# A minibinder for Death on curing protein, one mutation at a time

The target is Death on curing protein from Bacillales.

Target sequence: MDQRLVDIYVNWQVRLDEDEWYFAKAFEAITNGLSAEEAFNYIPNAVRMILLLQDDFLIWNTLYFLIRLYSIIR

Starting binder sequence: QALLEEFKRLVKTGTSDFDPEEQEKLDRIFNLLIRAANEEDDEDEDAEDAEALFRFLRKKIRKSLARYRARRQ

Co-folded model of the target and the binder:
Amino acid sequence: MDQRLVDIYVNWQVRLDEDEWYFAKAFEAITNGLSAEEAFNYIPNAVRMILLLQDDFLIWNTLYFLIRLYSIIR
Amino acid sequence: QALLEEFKRLVKTGTSDFDPEEQEKLDRIFNLLIRAANEEDDEDEDAEDAEALFRFLRKKIRKSLARYRARRQ
């Protein structure tokens, strides 16, 4: 699984407390500049993360990220 | 509605080689997403673009964040 995505969730509570836009910024750093092909190839990473998460807030945030990938692909 | 089905189809295509247990978990997540979308207001029900879906998810994220912060107080 891509380490850039995994790193987002390390100490996420502290990082979110410091910046309420933490997840939006972190996901945008991954999606910026992706081609449609690269975004499609990233889908398995996003889905595997979603399947590992147990916190509803994290799952909703990662679903948002997945839909950003979809918007790039379409 | 049609946008959610297209999104689901694309994601399922990208994960077609996941094992059956993973695919079942993904199906359950999609069912929760679809149910949640049907339970929210219908103000943008005719919008068939990604912006409507993003607005829906922002609402869910904000509600979930508020619940998380309430527990920490």
């Amino acid at each position: 699984m891509d380490q850039r995505l995994v790193d987002i969730y390390v100490n996420w509570q502290v990082r979110l407390d410091e910046d309420e836009w933490y997840f939006a910024k972190a996901f945008e750093a991954i999606t910026n500049g992706l081609s449609a092909e690269e975004a499609f190839n990233y889908i398995p990473n996003a889905v595997r993360m979603i399947l590992l998460l147990q916190d509803d807030f994290l799952i909703w945030n990662t679903l948002y990220f997945l839909i950003r990938l979809y918007s790039i692909i379409r | 509605q049609a946008l959610l089905e297209e999104f689901k189809r694309l994601v399922k295509t990208g994960t077609s080689d996941f094992d059956p247990e993973e695919q079942e978990k993904l199906d359950r997540i999609f069912n929760l997403l679809i149910r949640a979308a049907n339970e929210e207001d219908d103000e943008d029900e005719d919008a068939e673009d990604a912006e409507a879906l993003f607005r829906f998810l922002r609402k869910k994220i904000r509600k979930s964040l508020a619940r998380y912060r309430a527990r920490r107080q």

The structures are computed models, and whether each mutation strengthens, weakens or preserves binding was also judged by computation, not measured at the bench.

## Lys60Gln

Lys60Gln, on helix 3 of the binder, is predicted to improve binding, so it becomes part of the working design. In the starting design, Lys60 lies against the target's Trp60, and Gln60 keeps that contact. Nearby, the binder's Ser64 gains a contact with the target's Asp56, while Leu3, far away on helix 1, loses its contact with Tyr70. A likely reason for the gain is that glutamine removes a full positive charge from beside the tryptophan while staying polar.

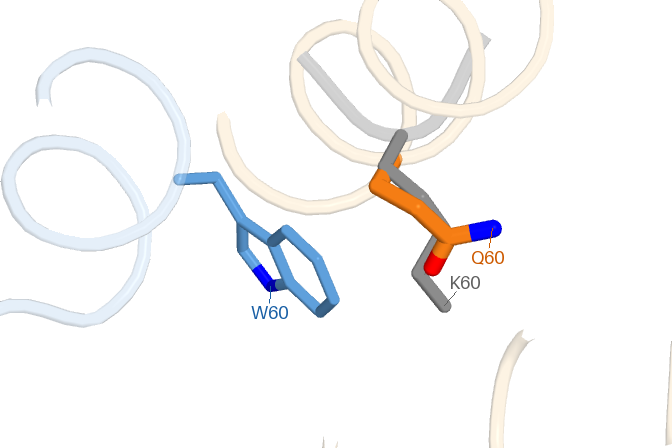
Close-up of Lys60Gln beside the target's Trp60, with the old side chain in gray, the new one in orange and the target residue in blue. These views use one predicted model apiece and draw its polar contacts as dashes; the text follows the consensus of the predictions, so the two can differ.

## Leu32Met

The next design carries Leu32Met on helix 2 and is expected to be a stronger binder than the working design, which it replaces. Leu32 has no steady contact with the target. Met32 does: it reaches the target's Trp60, the same ring that Gln60 touches from helix 3. Methionine is long, flexible and nonpolar, so the added contact with a large aromatic side chain plausibly accounts for the improvement.

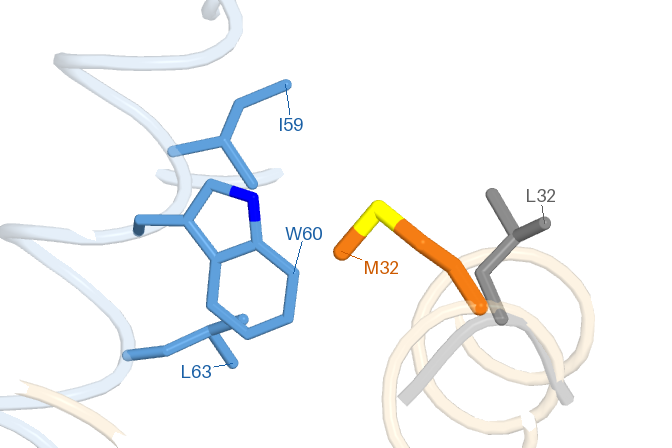
Close-up of Leu32Met, with the target's Ile59, Trp60 and Leu63 drawn.

## Lys8Ile

Lys8Ile, on helix 1, leaves predicted affinity about where it was, and the working design keeps Lys8. Neither side chain has a steady contact with the target, and no other contact changes. Swapping a charged residue for a nonpolar one is a large chemical change, but at a position that doesn't touch the target it may have little to act on.

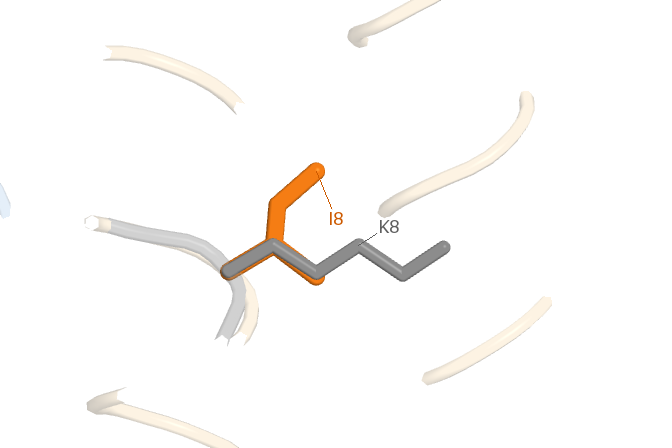
Close-up of Lys8Ile, where no target residue is close enough to be drawn.

## Leu53Ile

For Leu53Ile, on helix 3, the prediction is essentially no change in binding, and Leu53 stays. Leucine rests against the target's Ile67, and isoleucine does the same. The one difference is next door, where the binder's Phe54 loses its contact with the target's Ser71. Leucine and isoleucine are equally nonpolar and nearly equal in size, which fits the flat result.

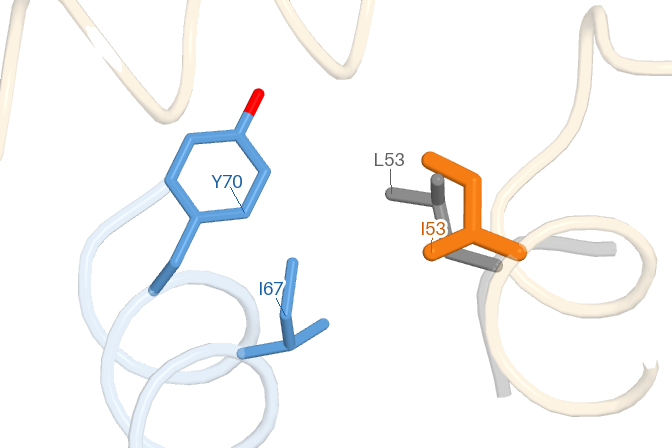
Close-up of Leu53Ile, with the target's Ile67 and Tyr70 drawn.

## Gln60Leu

Position 60 on helix 3 is changed again, this time from the Gln60 of the working design to leucine, and the mutation is expected to hurt binding. Gln60 is retained. Leu60 still touches the target's Trp60, and the side chain of Ser64 gains a hydrogen bond to the backbone of the target's Phe57. Against that, the binder's Ala36 and Phe56 both lose their contacts with Trp60, and Arg58 loses Tyr64. Leucine can't form the hydrogen bonds that glutamine can, so a polar side chain may simply suit this spot better.

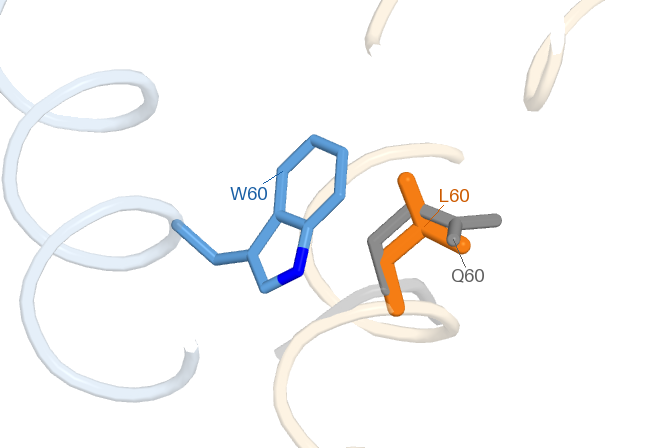
Close-up of Gln60Leu beside the target's Trp60.

## Phe18Asp

Phe18Asp changes the loop between helices 1 and 2, and it ranks far worse than the working design, which keeps its phenylalanine. Phe18 sits against the target's Pro44, Val47 and Arg48; Asp18 has no steady contact at all. The disturbance spreads along helix 1, where Phe7 trades Leu66 and Tyr70 for Leu63, and Leu10 loses Phe40. Met32 also picks up Ile59. The probable cause is that a small, negatively charged side chain can't replace a large aromatic one against a mostly nonpolar patch, even with Arg48 close by.

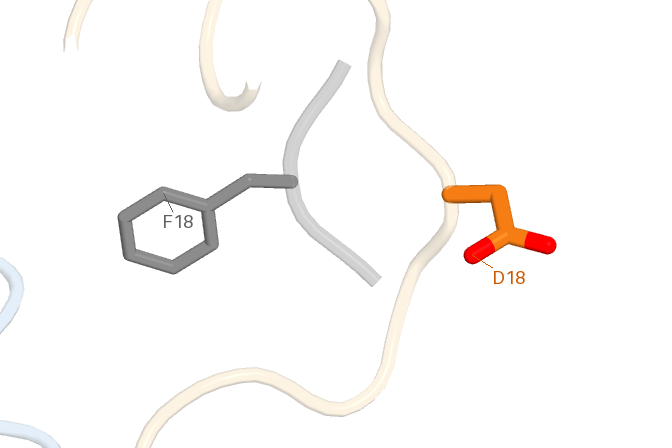
Close-up of Phe18Asp, with the old binder laid onto the new pose and no target residue close enough to be drawn.

## Leu33Arg

Leu33Arg, on helix 2, is predicted to impair binding severely and is dropped. Leu33 touches the target's Trp60. Arg33 keeps that contact, adds Ile59 and forms a salt bridge with Asp56, so on a simple count it looks richer. However, the neighboring Met32 and Ala36 both lose Trp60, while Thr13 on helix 1 gains Phe40. One reading is that placing a positive charge among nonpolar side chains costs more than the new salt bridge returns.

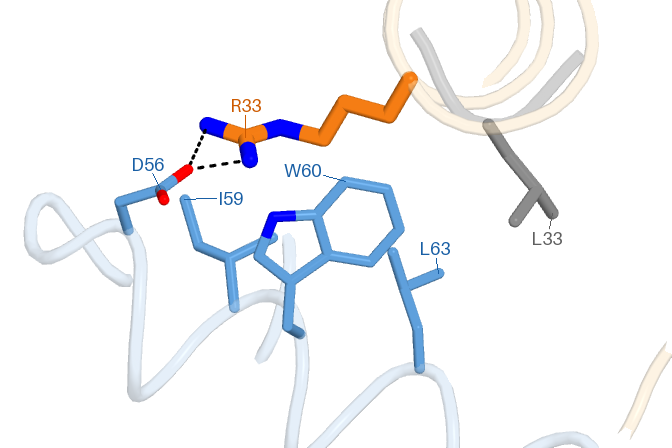
Close-up of Leu33Arg, with the target's Asp56, Ile59, Trp60 and Leu63 drawn.

## Glu22Met

With Glu22Met, on helix 2, predicted affinity stays about the same, and Glu22 remains in the working design. Glutamate forms a salt bridge with the target's Arg48 and also touches Leu51. Methionine gives up the salt bridge but holds on to Leu51. Its nonpolar side chain may suit Leu51 well enough to offset the lost charge pairing. In these predictions, then, the salt bridge is not essential.

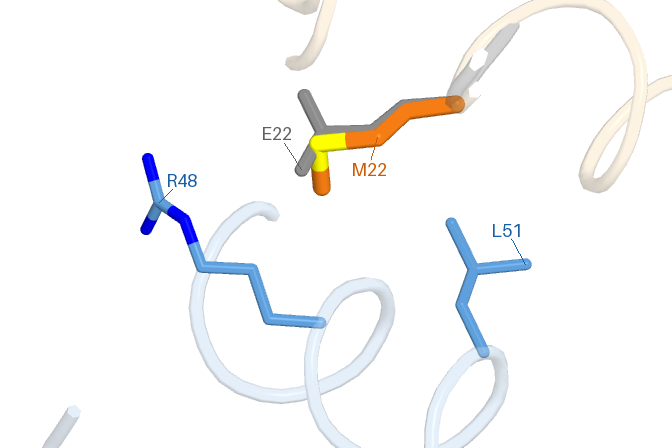
Close-up of Glu22Met, with the target's Arg48 and Leu51 drawn.

## Leu33Phe

Leu33Phe returns to position 33 on helix 2 and ranks level with the working design, so leucine stays. Phe33 keeps the contact with the target's Trp60 and adds one with Leu63. The extra contact brings no predicted benefit, but the larger side chain does no predicted harm either. Both residues are bulky and nonpolar, which is probably why they are interchangeable here.

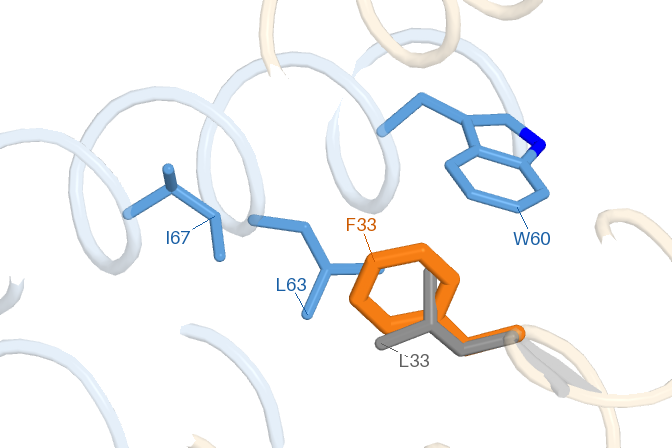
Close-up of Leu33Phe, with the target's Trp60, Leu63 and Ile67 drawn.

## Leu65Val

Leu65Val, on helix 3, makes a design that is expected to be a much weaker binder, and the mutation is not kept. The listed contacts hardly hint at this: leucine and valine both touch the target's Phe57, and the binder's Leu33 even gains Leu63. Valine is smaller, so it may fill the space less well, but the contacts don't explain why the predicted loss is so large.

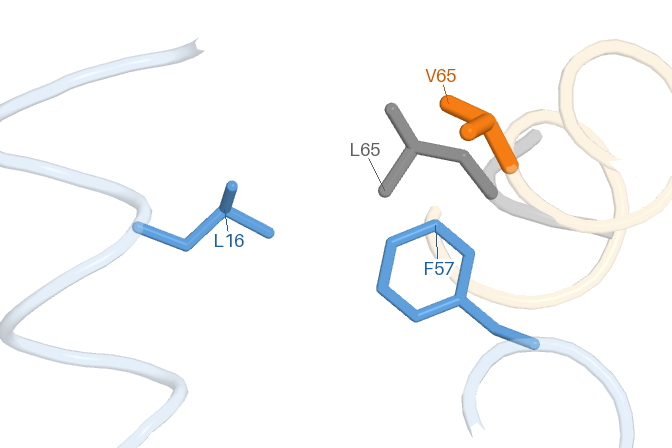
Close-up of Leu65Val, with the target's Leu16 and Phe57 drawn.

## Leu10Ile

Leu10Ile, on helix 1, is predicted to make little difference, and Leu10 is retained. Leucine touches four target residues: Phe40, Ile43, Tyr70 and Ile73. Isoleucine keeps all but Ile43, and the nearby Thr13 gains a contact with Phe40. As at position 53, the two side chains are alike in size and polarity, which probably explains why the exchange is tolerated.

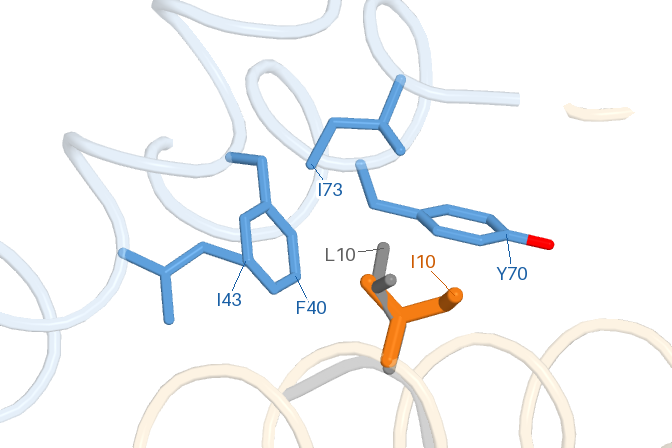
Close-up of Leu10Ile, with the target's Phe40, Ile43, Tyr70 and Ile73 drawn.

## Leu33Ala

The third mutation at position 33, Leu33Ala, is expected to hurt binding, and the working design stays as it was. Ala33 still touches the target's Trp60, but Val11 on helix 1 loses its contact with Leu66. Alanine is nonpolar like leucine and phenylalanine, yet much smaller. The position therefore seems to need bulk as well as a nonpolar character.

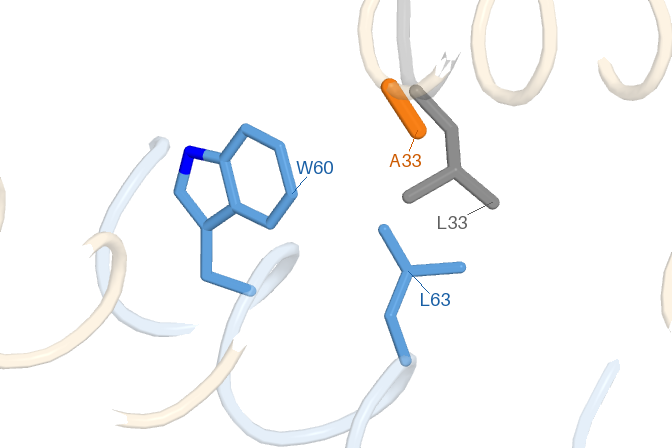
Close-up of Leu33Ala, with the target's Trp60 and Leu63 drawn.

## Arg67His

Arg67His, on helix 3, ranks worse than the working design, so the arginine stays. Arg67 forms a salt bridge with the target's Asp56, whereas His67 has no steady contact with the target. Histidine is shorter and mostly uncharged at neutral pH, so the loss of this charge pairing is the natural explanation.

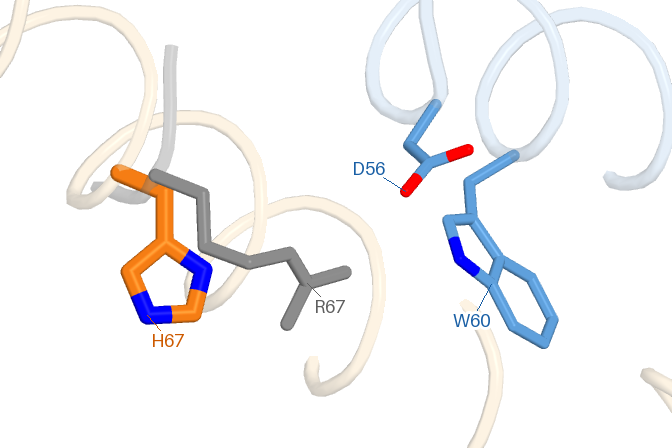
Close-up of Arg67His, with the target's Asp56 and Trp60 drawn.

## Leu57Phe

Predicted affinity neither clearly rises nor falls with Leu57Phe, on helix 3, and Leu57 is kept. Leucine touches the target's Trp60, Leu63, Tyr64 and Ile67, and phenylalanine touches the same four. One helical turn earlier, the binder's Leu53 gains Tyr70. This nonpolar patch appears to accept either a branched or an aromatic side chain.

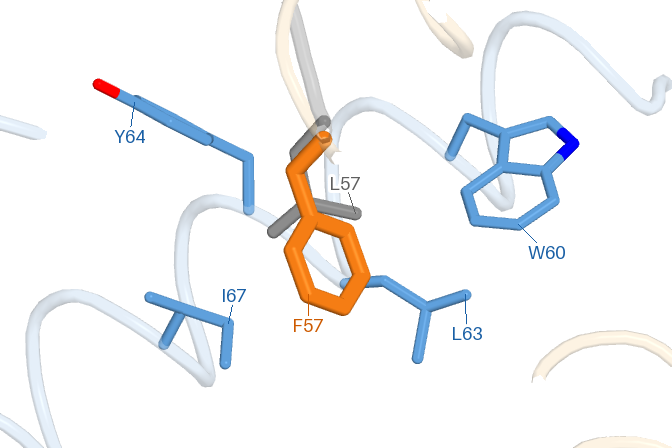
Close-up of Leu57Phe, with the target's Trp60, Leu63, Tyr64 and Ile67 drawn.

## Gln60Arg

Gln60Arg puts a positive charge back at position 60 on helix 3, and predicted affinity decreases. Gln60 stays. Arg60 still touches the target's Trp60, but the surroundings suffer: Arg58 loses Tyr64, Ser64 loses Asp56, and Arg67 loses its salt bridge with Asp56. Like the original lysine, arginine is long and positively charged, which again suggests that a neutral polar residue is the better neighbor for this tryptophan.

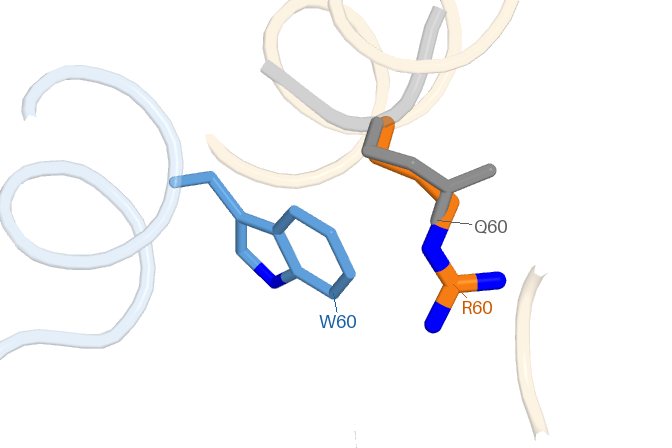
Close-up of Gln60Arg beside the target's Trp60.

## Gln1Ser

Gln1Ser changes the first residue of the binder, in the loop before helix 1. It is predicted to improve binding and joins the working design. Neither glutamine nor serine has a steady contact with the target, and no contact changes elsewhere. The contacts therefore offer no explanation, and the gain is best noted without building a rule on it.

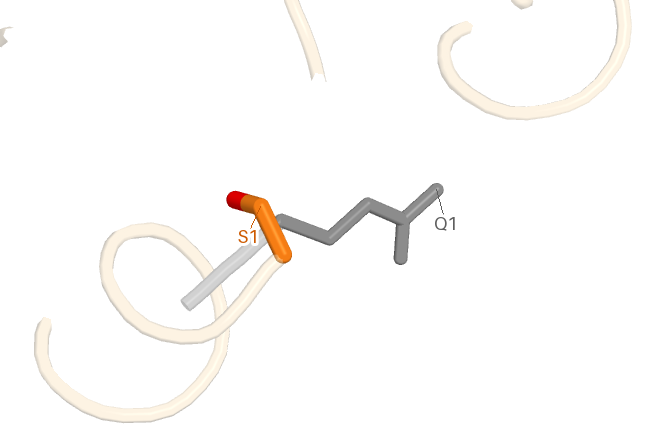
Close-up of Gln1Ser, where no target residue is close enough to be drawn.

## Glu6Asp

Glu6Asp, on helix 1, comes out about even with the working design, which keeps its glutamate. Both acids hydrogen-bond to the target's Tyr70 and lie against it. Asp6 also gains a salt bridge with Arg74, and Leu10 gains a contact with the same arginine. These additions bring no clear predicted advantage. Since both residues carry the same charge and keep the Tyr70 contact, a similar result is reasonable.

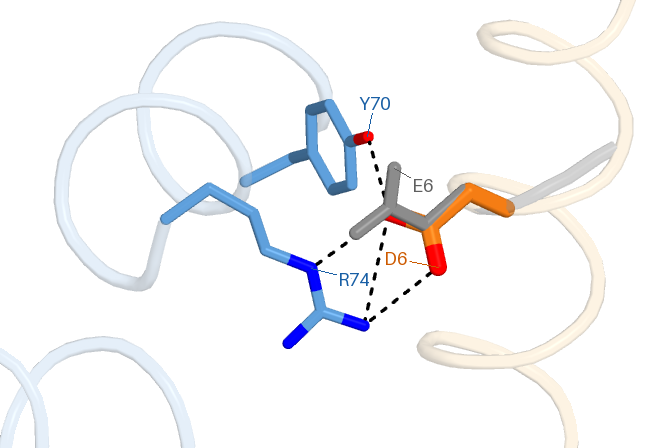
Close-up of Glu6Asp, with the target's Tyr70 and Arg74 drawn.

## The resulting design

The best design combines Gln1Ser/Leu32Met/Lys60Gln, and it is predicted to bind far better than the starting design.

Final binder sequence: SALLEEFKRLVKTGTSDFDPEEQEKLDRIFNMLIRAANEEDDEDEDAEDAEALFRFLRKQIRKSLARYRARRQ

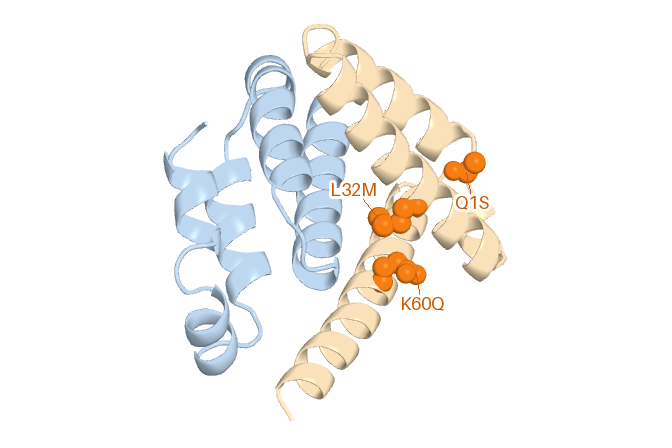
The whole final complex, with the target in pale blue, the binder in pale orange and the side chains that differ from the start as orange spheres.

## What this target wants from a binder

The predictions favor a broad nonpolar surface with charged residues at selected points. On helix 1, Phe7, Leu10 and Val11 cover the target's Phe40, Leu66, Ile67 and Tyr70, and isoleucine serves as well as leucine at position 10. An acid at position 6 suits Tyr70, whether glutamate or aspartate. In the loop, Phe18 covers Pro44 and Val47, and aspartate there should be avoided.

The target's Trp60 is a shared anchor, touched from helices 2 and 3. Position 32 favors methionine over leucine. Position 33 wants a bulky nonpolar side chain: leucine or phenylalanine, not alanine and especially not arginine. Position 60 favors glutamine over lysine, arginine or leucine.

Further along helix 3, positions 53 and 57 tolerate exchanges between large nonpolar residues, but Leu65 should not be trimmed to valine, even though the reason is unclear. Arg67 is worth keeping for its salt bridge with Asp56. Arg71 and Arg72 also pair with target acids, though neither was tested. A salt bridge is no guarantee of better predicted binding: the one from Glu22 can be lost without clear cost, and the one gained by Arg33 doesn't rescue that design.